# A helical minibinder against an RlpA-like double-psi beta-barrel protein

The starting design is a 75-residue helical minibinder that rests mainly on the loops of its target, an RlpA-like double-psi beta-barrel domain-containing protein from Pentapetalae. All structures and binding effects described here are computed estimates that experiments have yet to confirm.

Target sequence: MKWSSVEAQTCNPSGKIRGKNAPPRQCNKENDSDCCVDGKLYPTYKCSPPVSSHTKATLTINSFEKGGDGGAPSECDNKYHPDNTHVVALSSGWFNNGGRCLNYITIYGNGKSVKAKVVDECDSTMGCDIDHDYQPPCPNNIVDASKAAWEALGVPESEWGGLDIYWSDA

Starting binder sequence: LDELHQRALELARAELPPKMYYKFRKALEKYGGAMSPEDRARFEELAESGDAEAMYDFFMNFMFRKRAEEFAAAQ

Predicted starting complex, target first:
């Protein structure tokens, strides 16, 4: 068996967590937030798909500013980052316990590219609790990018929030 | 975790936003035992002062140094 025919190229869930409805005002879907659904099972991941010169991912959007979506300074440098800088958070497997911190990646999407600095983790290992705003664990294939990165790819603002992309280490 | 770490976690839970608390708890669990006596004394001073943000900033920057050392050693 090629167990692993899938081992380097397959990333299995590390477990599951059961969603709970957020307490009042703890998660608001109207502000583009996903909220955990009571009773729904969400997979967790300690790994991500293999990295290559064109790694497939989903681009999402986040603010890394103080008072923005993140709520805490970025893990790589303990700083907030302005919305006009090209910065990203990566799913836990690609974040690699900080191994990509402050390195650049190149994002390819919408027929364009942009270099962005890795500053934070999109936590795929936990979720659906107060510490994660009662949101699901991050999927294992996310590049969570600043507004400036979306603008540099030329994506119309009405289409921000989800885009199939490729990325590479820069 | 020792008594200092417990007091630090209590301060962090009480004073920091939940996401910062989570990052701090993970960092303390992994690197809390790696502080030098000098770093530990400074950390304790900050924890006793009640300035949760200063305590957080200090420990996270300590963690950043240790993580960088780990990745350099793995080269």

Binder helix 2 lays lysines and a tyrosine against an acidic surface that includes target Asp120, Glu121, Asp123 and Asp133, and helix 1 reaches target Asp131. Helix 4 runs past target residues 75 to 78 and on to the loop around Gly98. Each trial mutates the running best, initially this design.

## Helices 1 and 2 at the acidic loops

In trial 1, following Pro18 to Met and Tyr22 to Arg, the binder is predicted to bind the target much less tightly. Binder Pro18 packs on target Ile130, while Tyr22 hydrogen-bonds to target Asp123 and lies against Asp131 and His132. The variant has no reliable pose. Arginine suits the local charge but lacks a ring to pack with, although either mutation could be responsible.

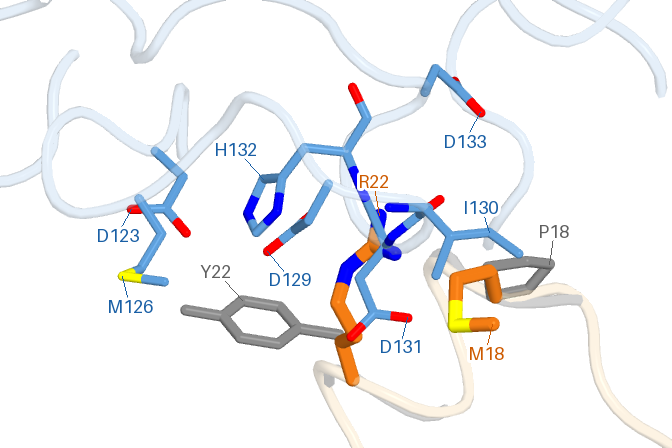
Tyr22 to Arg and Pro18 to Met, overlaid on the earlier pose near target Asp123, Ile130, Asp131 and His132, with old side chains gray, new ones orange and target residues blue. Here and below, any dashes link polar atoms that lie close in one sampled model; only those that persist from model to model count as bonds in the text.

The Arg13 to Pro and Pro18 to Phe variant of trial 2 shows greatly reduced predicted binding. It gives up the arginine that forms a salt bridge with target Asp131, and no trustworthy pose emerges. Proline could also distort helix 1, and phenylalanine may be too large beside target Ile130.

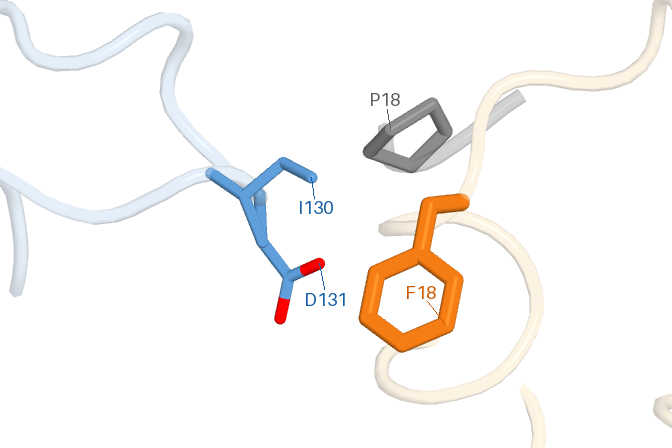
Pro18 to Phe, overlaid on the earlier pose beside target Ile130 and Asp131.

In trial 3, introducing Lys19 to Tyr and Arg67 to Asn sharply decreases predicted affinity. Binder Lys19 pairs with target Asp133 and hydrogen-bonds to the backbone of Asp69 and Gly70, while Arg67, on helix 4, pairs with target Glu75. The variant cannot be placed with confidence, plausibly because it sheds positive charge against an acidic surface.

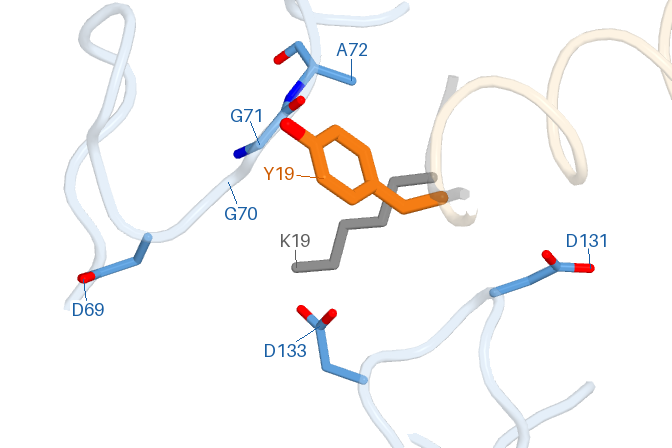
Lys19 to Tyr, overlaid on the earlier pose near target Asp69, Gly70 and Asp133.

Following Lys19 to Ala and Arg25 to Phe in trial 4, the binder is expected to bind far less tightly, and its pose is again uncertain. Binder Arg25 has no steady target contact, so the loss of the Lys19 interactions is the more direct, though unproven, explanation. The starting design remains the running best.

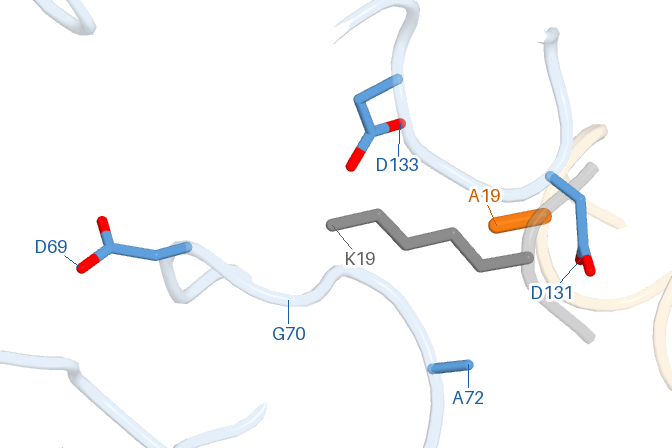
Lys19 to Ala beside target Asp69, Gly70 and Asp133.

## The ends of helix 2 and the face of helix 4

The Lys30 to Gln and Met55 to Ala variant of trial 5 shows greatly improved predicted binding. Neither original residue touches the target steadily, and Ala55 does not either. Binder Gln30, however, packs on target Asn97 and hydrogen-bonds to its backbone, a natural role for an amide.

The interface also shifts. Binder Met60 and Asn61 engage target Asn78, and Lys26 gains a salt bridge to target Glu75 as Arg67 loses one. Binder Met20 leaves target Pro73, and Phe64 leaves Cys76. Gln30 is the visible contributor, but Ala55 may act indirectly, and both are carried forward.

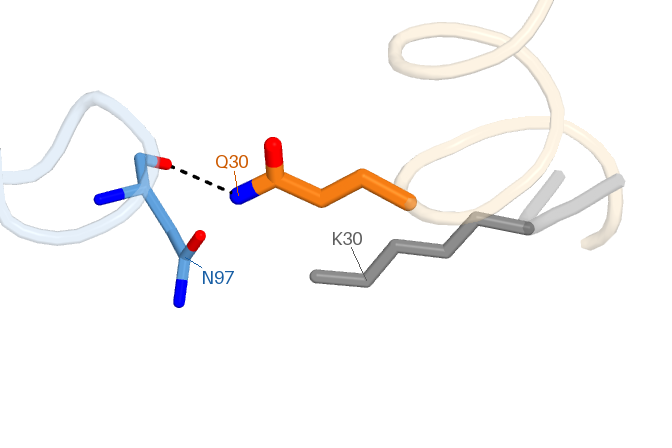
Lys30 to Gln beside target Asn97.

In trial 6, introducing Tyr21 to Ala and Phe64 to Leu greatly decreases predicted affinity. Binder Tyr21 only grazes target Asp131, and alanine makes no steady contact. Binder Phe64 packs on target Asp77 and Leu102, whereas leucine keeps only Asp77, suggesting that the ring's reach matters. Binder Lys19 also loses some contacts, which the restored salt bridge from Arg67 to target Glu75 apparently cannot offset.

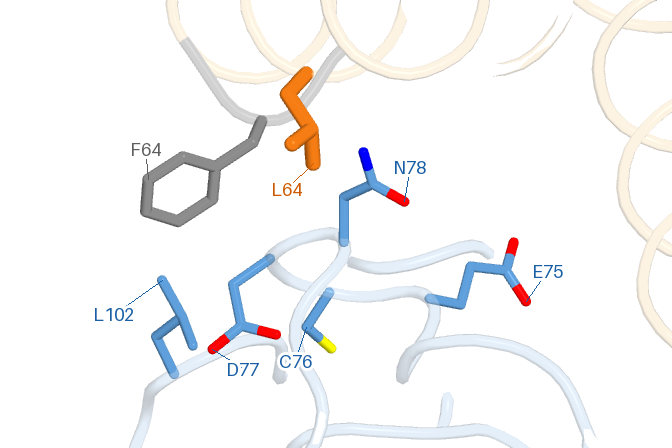
Phe64 to Leu near target Asp77 and Leu102.

Following Pro18 to Leu and Gln30 to Lys in trial 7, the binder is predicted to bind much less tightly, with no dependable pose. The mutations remove the proline that now packs on target Ile130 and Asp131 and the amide that bonds to target Asn97. Since the starting design docks with Lys30, the proline's loss may matter more.

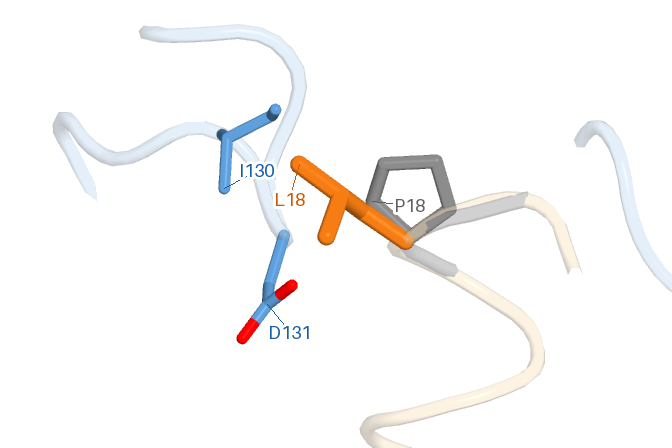
Pro18 to Leu, overlaid on the earlier pose beside target Ile130 and Asp131.

The Pro18 to Gly and Phe64 to Asp variant of trial 8 shows severely reduced predicted binding, and its placement is unresolved. Glycine offers no side chain to target Ile130 and may loosen helix 2. Aspartate would put a negative charge beside target Asp77 and hydrophobic Leu102, where the ring had packed.

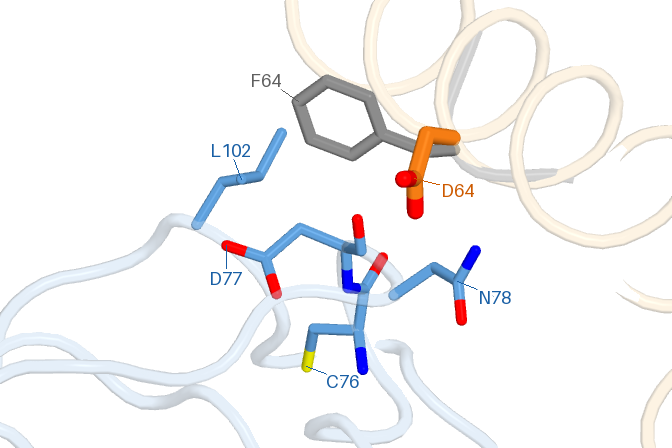
Phe64 to Asp, overlaid on the earlier pose near target Asp77 and Leu102.

In trial 9, introducing Met63 to Gln and Phe71 to Lys strongly increases predicted affinity. Binder Met63 only brushes target Glu75, whereas glutamine hydrogen-bonds to its backbone. Binder Phe71, by now resting on target Leu102 and Asn103, gives way to a lysine that bonds to Asn103 and the Cys101 backbone. Meanwhile, binder Arg67 moves from the backbone of target Glu75 to that of Asn97.

These sites appear to favor hydrogen-bond donors, although the mutations' shares cannot be separated. Both join the running best.

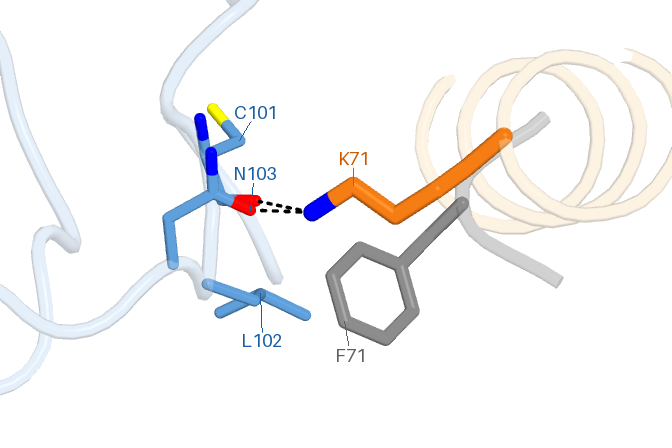
Phe71 to Lys beside target Cys101, Leu102 and Asn103.

## Helix 2 packing and the target backbone at residues 73 to 75

Following Pro18 to Leu and Met63's replacement, Gln63, to Leu in trial 10, the binder is expected to bind far less tightly. No convincing pose is found. Leucine at binder position 63 cannot hydrogen-bond to the target Glu75 backbone, and the proline against target Ile130 is gone again. Small, medium and large replacements for Pro18 have all fared poorly, though always alongside another mutation.

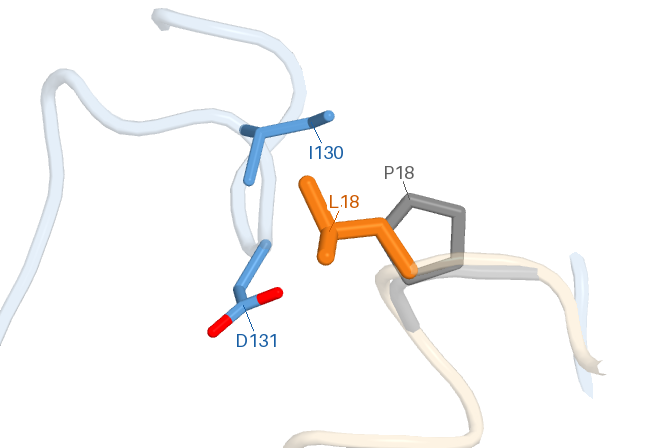
Pro18 to Leu, overlaid on the earlier pose near target Ile130 and Asp131.

The Met20 to Gln and Lys23 to Arg variant of trial 11 shows greatly reduced predicted binding. Both original residues pack on target Ala72, and neither replacement does. Gln20 only skims target Pro73, although Arg23 keeps the lysine's salt bridge to target Asp120 and its bond to the Pro73 backbone. Binder Met60 and Asn61 also lose target Asn78. Preserving charge is apparently insufficient when the fit changes.

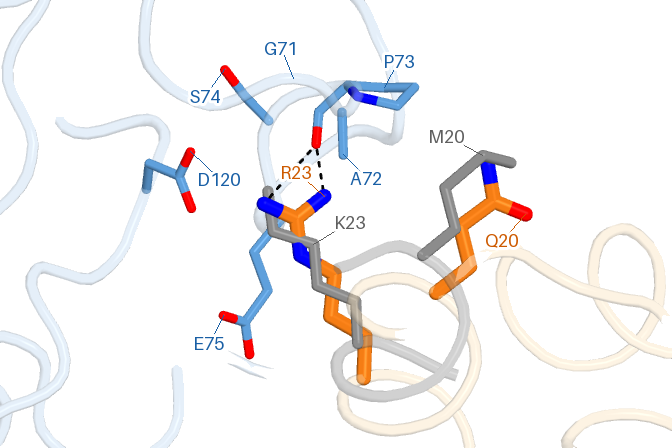
Lys23 to Arg and Met20 to Gln near target Ala72, Pro73, Glu75 and Asp120.

In trial 12, introducing Arg13 to Tyr and Tyr22 to Phe sharply decreases predicted affinity and leaves the pose undetermined. Binder position 13 loses the charge that pairs with target Asp131. Position 22 keeps its ring but loses the hydroxyl that bonds to target Asp123. Either loss could explain the result.

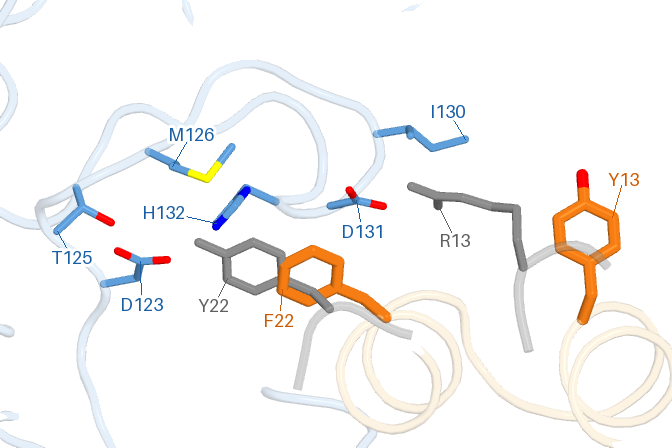
Tyr22 to Phe and Arg13 to Tyr near target Asp123, Asp131 and His132.

## Helix 4 around target Cys76, Asn78 and Cys101

Following Arg67 to Phe in trial 13, the binder is predicted to bind more tightly. The arginine bonds to the target Asn97 backbone and packs on Cys101, having already lost its salt bridge. Phenylalanine gives up the hydrogen bond and packs across target Cys76, Gly98 and Cys101, while binder Pro18 regains target Asp131. This mutation stands alone, so the gain belongs to it, probably because a flat ring covers this uncharged patch well. Phe67 is carried forward.

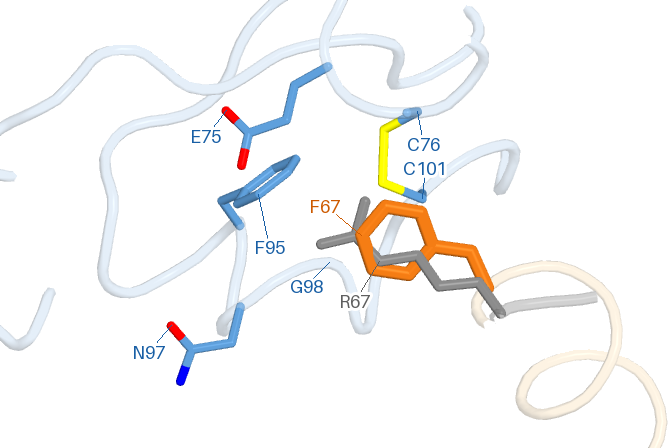
Arg67 to Phe among target Cys76, Asn97, Gly98 and Cys101.

The Lys19 to Ala and Asp57 to Phe variant of trial 14 shows much weaker predicted binding, without a reliable pose. Alanine cannot form the salt bridge to target Asp133, and phenylalanine cannot replace the hydrogen bond from binder Asp57 to target Asn78. The result echoes the earlier losses of Lys19 without isolating it.

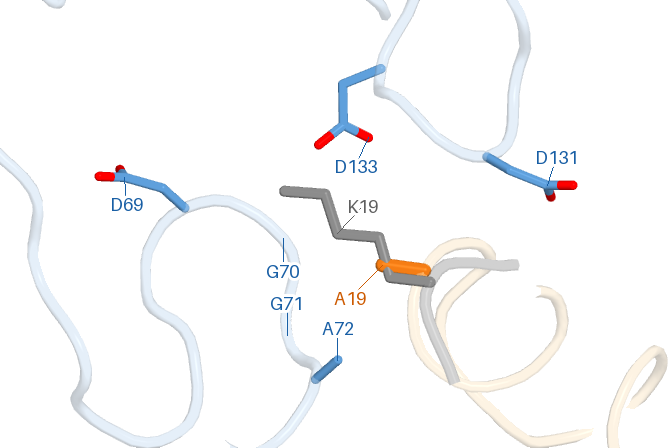
Lys19 to Ala near target Asp131 and Asp133.

In trial 15, introducing Lys26 to Arg and Phe67 to Trp greatly decreases predicted affinity, and the docking becomes uncertain. Binder Lys26 bridges target Glu75 and Glu121, and Phe67 covers target Cys76, Gly98 and Cys101. Both replacements keep the chemical class but add bulk, suggesting that at least one site has little spare room.

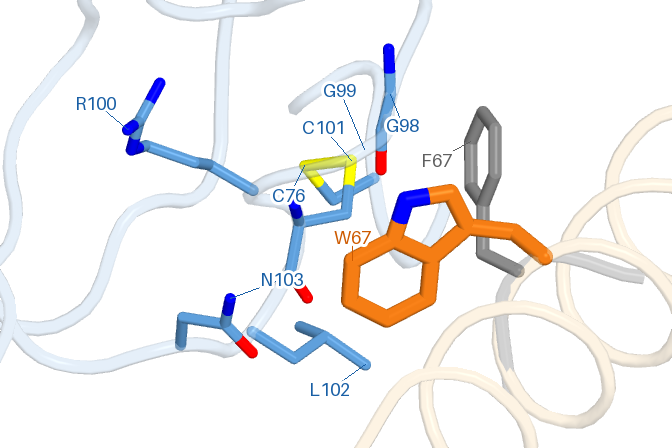
Phe67 to Trp, overlaid on the earlier pose near target Cys76, Gly98 and Cys101.

Following Asp57 to Asn and Gln63 to Lys in trial 16, the binder is expected to bind much less tightly. Both positions keep their hydrogen bonds, to target Asn78 and the Glu75 backbone respectively, so these contacts do not explain the drop. Binder Tyr56 gains a bond to target Asn78, but Phe67 loses target Cys76 and Gly98, and Pro18 loses Asp131, hinting at a poorer overall fit.

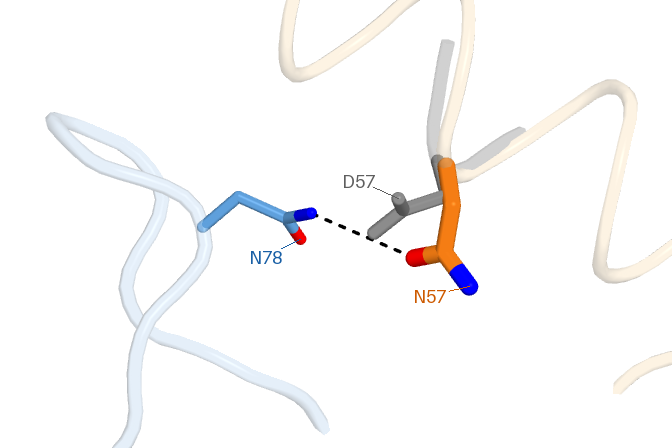
Asp57 to Asn beside target Asn78.

## The interface as a whole

The best design comes from trial 13 and carries Gln30, Ala55, Gln63, Phe67 and Lys71. Its interface is confidently modelled, and its predicted binding far exceeds that of the starting design.

Final binder sequence: LDELHQRALELARAELPPKMYYKFRKALEQYGGAMSPEDRARFEELAESGDAEAAYDFFMNFQFRKFAEEKAAAQ

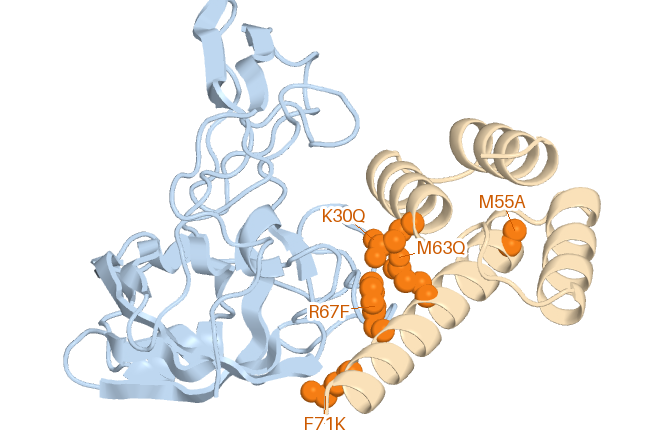
The final complex, with the target pale blue, the binder pale orange and side chains that differ from the start as orange spheres.

On the acidic side of the target, the predictions favor keeping binder Arg13, Lys19, Lys23 and Lys26 against target Asp131, Asp133, Asp120 and the Glu75 and Glu121 pair, respectively. Alongside them, Pro18 and Met20 supply packing, and Tyr22 supplies both a ring and a hydroxyl.

Elsewhere, they favor glutamines at binder positions 30 and 63 for the target backbone, Lys71 for target Asn103, and Asp57, Met60 and Asn61 around target Asn78. Phenylalanine suits position 64, against target Leu102, and position 67, against target Cys76 and Cys101.

The predictions discourage replacing Pro18, removing positive charge from the acidic site, shrinking or charging position 64, and assuming that a similar but larger side chain will fit. These preferences rest mostly on paired mutations, with only Phe67 tested alone.